The target was an HNH nuclease domain-containing protein from Vibrio parahaemolyticus, possibly a single domain of it. Its site combined an acidic helix with a neighbouring hydrophobic patch and loop, and the binder was an antibody Fv.

Target sequence: MRWEHNKAHSYRLAKNIIKKTGQCRPKNVAAHHIVSWKDIRAAKSRMRLSAFRIDIDSAENGVFLPRWNKHVPHSQMVQAYSHSCIHTSFYYLNVEHLLENTIAQDADREDIVEVLEDIGDDLKMGIFPITRKIRANEIAV

Starting design: VH: QVQLQESGPELVKPGASVKISCKASGYTYFYDKDSWVKQSNGKSLEWIGIILSFADETNYNQKFKGKATLTVDQASSTAYMQLNSLTSEDSAVYYCVRRIRMSRRRAYWGQGTTLTVSS VL: DIVLTQSPSSIYASLGERVTLTCKASQDIGNYLNWFQQKPGKSPKTLIYRASNLADGVPSRFSGGGSGQDYSLTISSLEFEDIGIYYCLQIDVVPLTFGGGTRLEIK

All structures and outcomes were computed, with a modelled interface rather than an assay deciding each comparison. Numbering is sequential along each chain. Binder residues carry VH or VL, and unprefixed residues are the target's.

At the start, VH K33, VH R99 and VL R50 faced the helix's carboxylates, E114, D118, D121 and D122. CDR-H1 lay against L98 and N101, while CDR-H2 followed the stretch from M125 to R135.

## Round 1: VH 33 and 106

With K to N at VH position 33 and R to N at VH position 106, the Fv was predicted to bind far more weakly. VH K33 had formed salt bridges with D118 and D122, whereas VH R106 had no consistent partner. Losing the lysine's charge seemed the likelier cause, but the variant could not be placed reliably on the target.

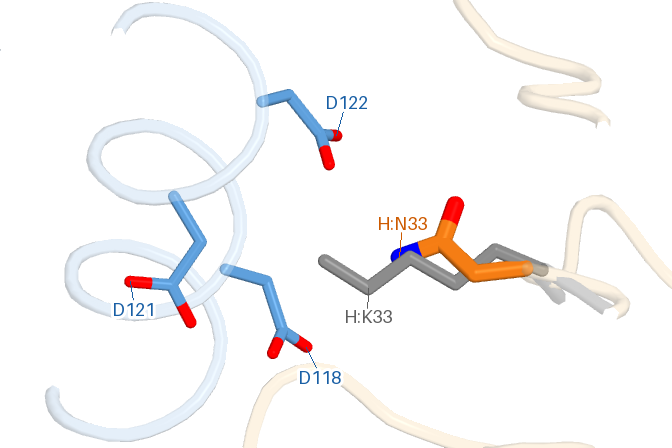
VH K to N at position 33, overlaid on the earlier pose, with the old side chain gray, the new one orange and target D118, D121 and D122 blue. Only one of the repeated predictions is pictured each time, with dashes for its possible hydrogen bonds; the description keeps to bonds found in a majority of the models.

## Round 2: VH 58 and VL 32

Replacing T with V at VH position 58 and Y with R at VL position 32 gave an expected stronger binder, which became the working design. The tyrosine had only grazed D121; the arginine formed a salt bridge with it, despite the like charge of nearby K124. VH 58 stayed peripheral, so the new charge pair was the more plausible contributor. Meanwhile, R132 switched its salt bridge from VH E57 to VH D56.

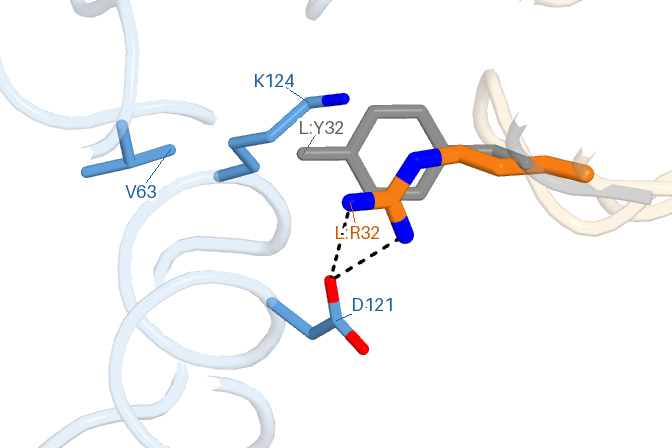
VL Y to R at position 32, with target D121 and K124.

## Round 3: VH 54 and 101

In VH, F to I at position 54 and R to T at position 101 led to tighter predicted binding, and both were kept. The isoleucine gave up the ring's contact with P129 but still rested on L98 and I134, and a main-chain hydrogen bond to R135 returned. The threonine lost the arginine's hydrogen bonds to N101 and T102 and only skimmed the helix. VH Y31 now reached V115 and I119, suggesting that smaller side chains let the loops settle closer.

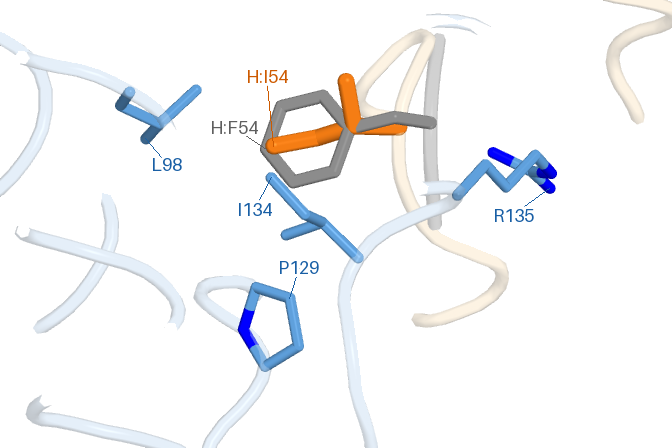
VH F to I at position 54, with target L98, P129, I134 and R135.

## Round 4: VH 31 and 59

A variant with Y to W at VH position 31 and N to R at VH position 59 was predicted to bind worse than the working design. Tryptophan preserved the tyrosine's packing but lost its hydrogen bonds to D122 and the backbone of D118 and I119, plausibly for want of the hydroxyl. VH R59 still bonded to Q79 but exchanged the backbone of M125 for that of G126, so it may have contributed too.

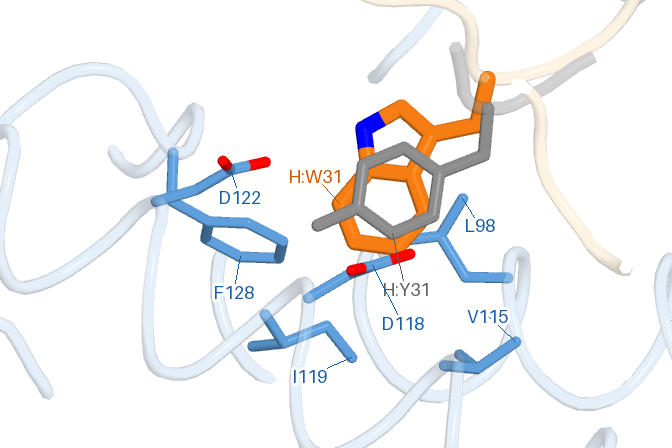
VH Y to W at position 31, with target L98, V115, D118, I119 and D122.

## Round 5: VH 56 and VL 30

Next came D to G at VH position 56 and G to I at VL position 30, and the result was expected to be a weaker binder. The aspartate's salt bridges to R132 and R135 disappeared, as did the one between VH K33 and D118. VL I30 leaned on T21 and Q23, which glycine had hardly reached, but this apparently did not offset the losses.

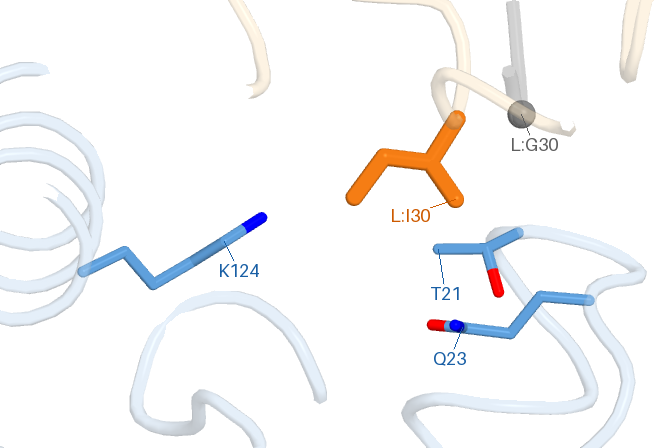
VL G to I at position 30, with target T21, Q23 and K124.

## Round 6: VH 55 and VL 50

A to Y at VH position 55, paired with R to K at VL position 50, made predicted binding much worse. Where alanine had rested on P129, tyrosine also reached D122, I127, F128 and I134. However, VH Y31 and VH K33 lost packing on the helix, as though crowded by the ring. VL K50 also failed to keep the arginine's salt bridges to E117 and D121, leaving either replacement a possible cause.

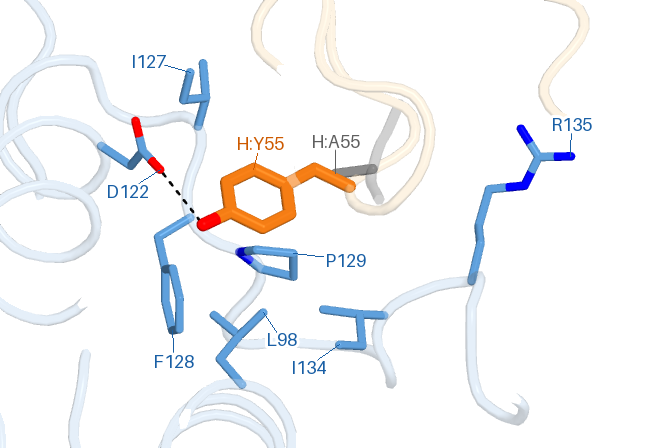
VH A to Y at position 55, with target D122, I127, F128, P129 and I134.

## Round 7: VH 33 and 102

In VH, K to R at position 33 and M to R at position 102 left predicted binding about the same, and neither was kept. VH R33 paired with D118 and D122 as lysine had, consistent with either cation serving there. VH R102 traded methionine's packing on T102 and A107 for a salt bridge to D111 and hydrogen bonds to the backbone of Q105 and D106.

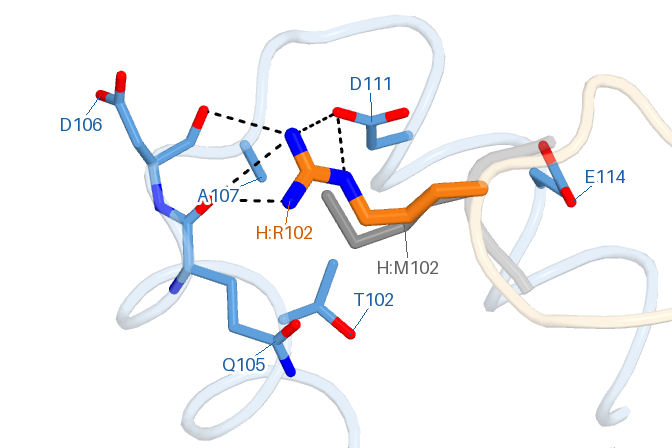
VH M to R at position 102, with target T102, Q105, D106, A107 and D111.

## Round 8: VH 102 and VL 30

After M to H at VH position 102 and G to Q at VL position 30, the Fv was predicted to bind more weakly. Histidine stayed against Q105 and D111 but lost T102, A107 and a backbone hydrogen bond to E114. The glutamine, like the glycine, scarcely met the target. The contacts did not establish which change mattered.

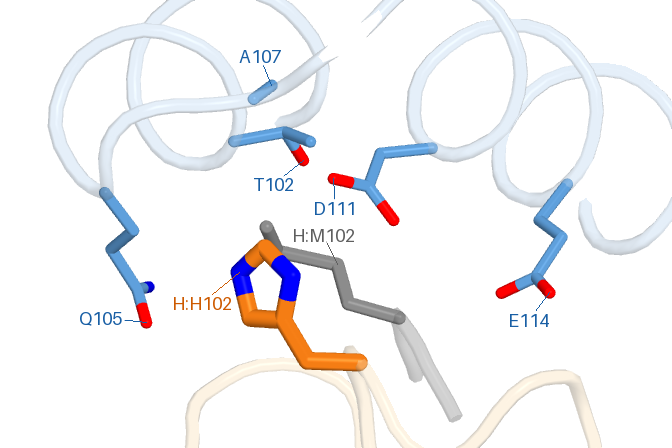
VH M to H at position 102, with target T102, Q105, A107, D111 and E114.

## Round 9: VH 57 and 102

The VH replacements E to L at position 57 and M to P at position 102 were predicted to bind better together, and joined the working design. Leucine gave up the glutamate's salt bridge to R132 and extended its packing from I127 to F128 and P129, a natural match for that nonpolar surface. Proline, which has no amide hydrogen, lost the backbone bond to E114 but sat against T102, D111 and E114. It may also have stiffened CDR-H3, where VH T101 now pressed on E114.

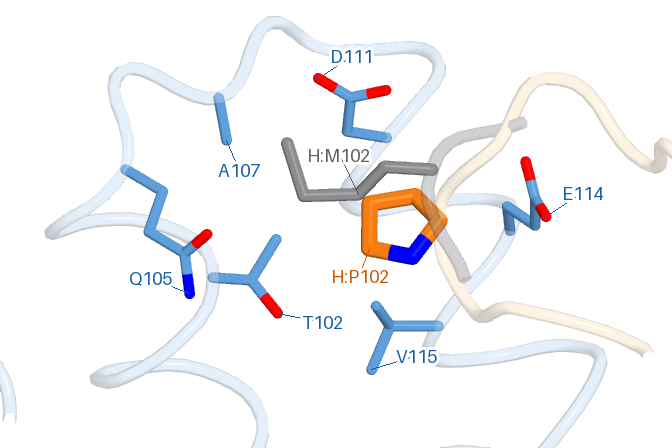
VH M to P at position 102, with target T102, D111 and E114.

## Round 10: VH 30 and 56

With F to M at VH position 30 and D to W at VH position 56, expected binding was essentially unchanged, so the working design stood. Methionine covered L98 and N101 as phenylalanine had, with H97 in place of I134. Tryptophan lost the aspartate's salt bridge to R135 and found no lasting partner, suggesting that this bridge was dispensable here.

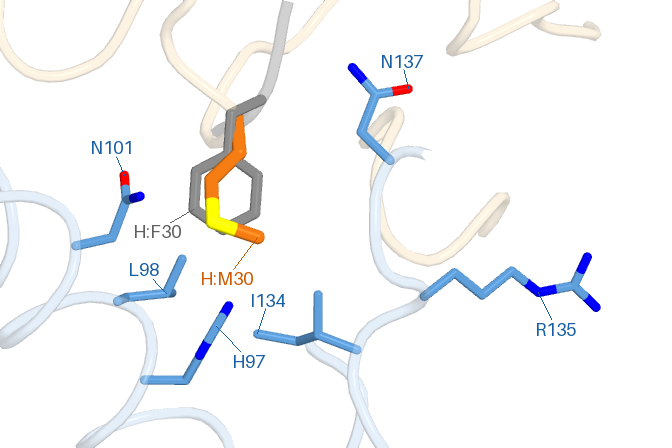
VH F to M at position 30, with target H97, L98, N101 and I134.

## Round 11: VH 33 and VL 30

K to M at VH position 33 and G to Y at VL position 30 produced what was expected to be a far weaker binder. Methionine still touched I127 but could not form the lysine's salt bridge to D122, and VH Y31 lost its hydrogen bonds to the helix backbone. VH R99 picked up D122, and VL Y30 engaged Q23, P26 and Q76, but neither apparently compensated for the disturbance in CDR-H1.

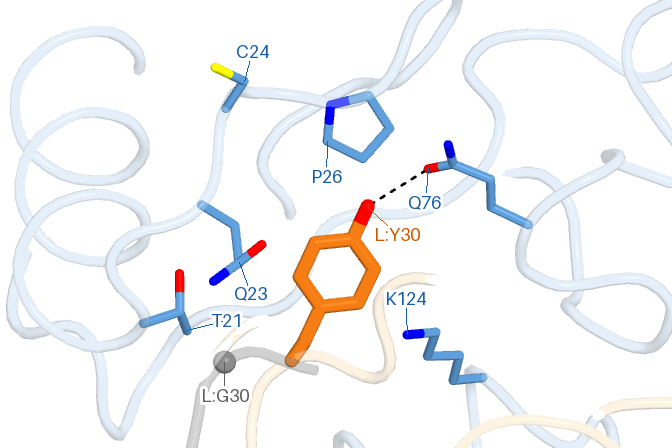
VL G to Y at position 30, with target Q23, P26 and Q76.

## Round 12: VH 33 and 103

In VH, K to Y at position 33 and S to R at position 103 gave a variant predicted to bind far worse. Tyrosine offered D122 a hydrogen bond in place of a salt bridge, and arginine bonded to the backbone of Q105 where the serine's backbone had held E114. The Fv shifted on the target, and VH Y31 lost its hold on D118. A bulky neutral ring seemed a poor substitute for lysine, though its effect was not isolated.

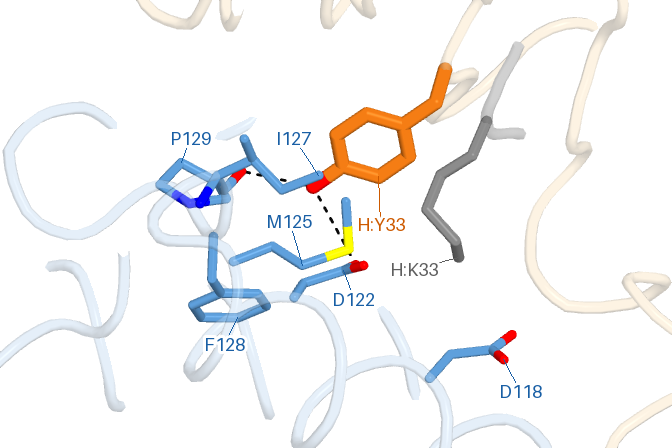
VH K to Y at position 33, with target D118, D122 and I127.

## Round 13: VH 99 and 105

Changing R to K at both VH positions 99 and 105 made little difference to predicted binding, and the arginines stayed. VH K99 kept the salt bridge to D118 but not to E114, while VH K105 kept its bridge to E117 and its backbone bond to E114. Positive charge seemed to matter more than which side chain supplied it.

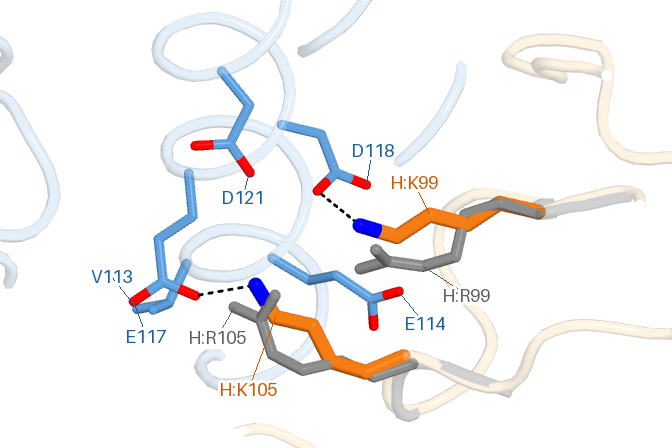
VH R to K at positions 99 and 105, with target E114, E117 and D118.

## Round 14: VH 101 and VL 29

Carrying T to P at VH position 101 and I to F at VL position 29, the Fv was predicted to bind much more weakly. The threonine had by now nestled against E114, V115 and D118, hydrogen bonding to the last; proline merely brushed D118. VH Y31 also lost its bonds to the helix backbone. VL 29 remained marginal, pointing to the proline, although phenylalanine could have distorted CDR-L1.

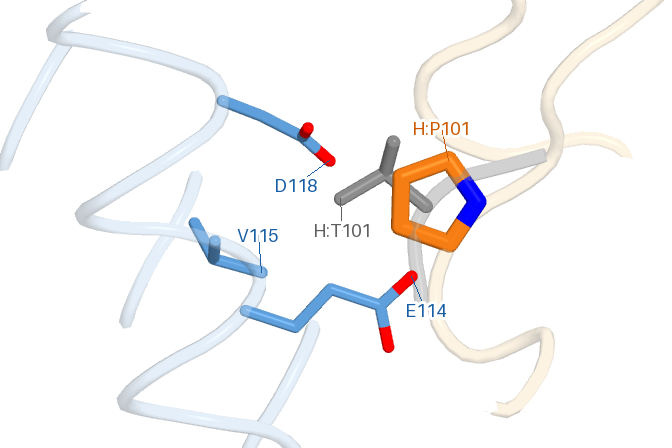
VH T to P at position 101, with target E114, V115 and D118.

## Round 15: VH 30 and 50

F to S at VH position 30 with I to W at VH position 50 yielded an expected weaker binder. Small, polar serine abandoned the phenylalanine's contacts with L98, N101 and I134. Tryptophan kept M125 and added I127, but VH K33 no longer lay against D122. Lost hydrophobic cover, crowding or both could have been responsible.

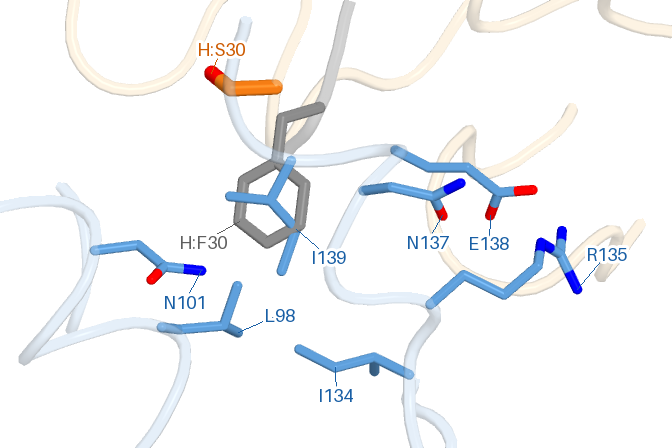
VH F to S at position 30, with target L98, N101 and I134.

## Round 16: VH 52 and 54

In VH, L to I at position 52 and I to L at position 54 made predicted binding far weaker. VH I52 still met I127, and VH L54 kept I134 and the main-chain bond to R135, losing only L98. These local changes hardly explained so large an effect. VH Y31 lost contacts with D118 and I119, so the altered branching may have disturbed the neighbouring loop.

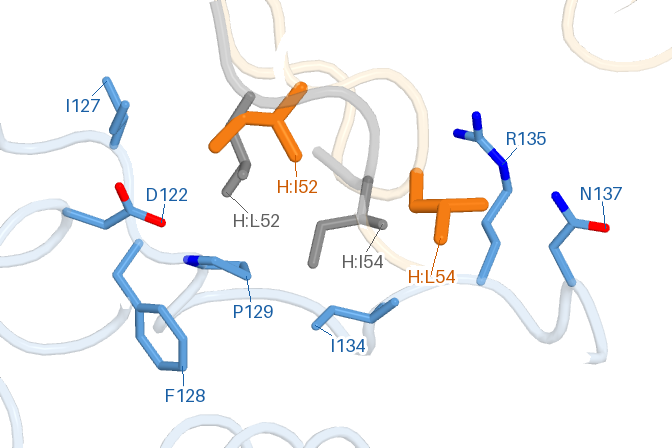
VH L to I at position 52 and I to L at position 54, with target I127, I134 and R135.

## The resulting design

The best design came from round 9 and was predicted to bind far more tightly than the start, with a confidently modelled interface. Its new residues were VH I54, VH L57, VH V58, VH T101, VH P102 and VL R32.

Final design: VH: QVQLQESGPELVKPGASVKISCKASGYTYFYDKDSWVKQSNGKSLEWIGIILSIADLVNYNQKFKGKATLTVDQASSTAYMQLNSLTSEDSAVYYCVRRITPSRRRAYWGQGTTLTVSS VL: DIVLTQSPSSIYASLGERVTLTCKASQDIGNRLNWFQQKPGKSPKTLIYRASNLADGVPSRFSGGGSGQDYSLTISSLEFEDIGIYYCLQIDVVPLTFGGGTRLEIK

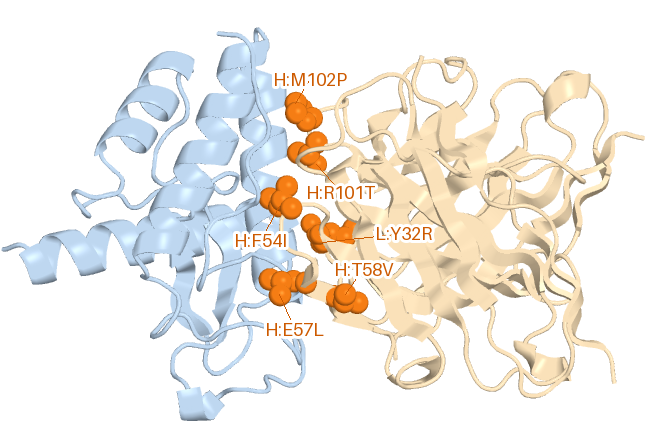
The whole final complex, with the target pale blue, the binder pale orange and side chains that differ from the start as orange spheres.

## What the predictions favored

Because replacements came in pairs, preferences at single positions remained inferences. Along the acidic helix, the predictions favored positive charge: VH 33 against D122, VH 99 against D118, VH 105 and VL 50 against E117, and VL 32 against D121. Either lysine or arginine appeared acceptable at these VH positions, whereas arginine was the safer choice at VL 50. Tyrosine at VH 31 and threonine at VH 101 combined packing with hydrogen bonds to the helix, and proline suited VH 102.

Beside the helix, the predictions favored nonpolar side chains of the appropriate shape: phenylalanine or methionine at VH 30 and isoleucine at VH 54 over L98, with leucines at VH 52 and VH 57 over I127. They disfavored variants with a neutral residue at VH 33, proline at VH 101, large rings at VH 50 or VH 55, swapped branching at VH 52 and VH 54, or a larger residue in place of VL G30. Extra contacts elsewhere did not rescue predicted binding when VH Y31 lost hydrogen bonds to the helix.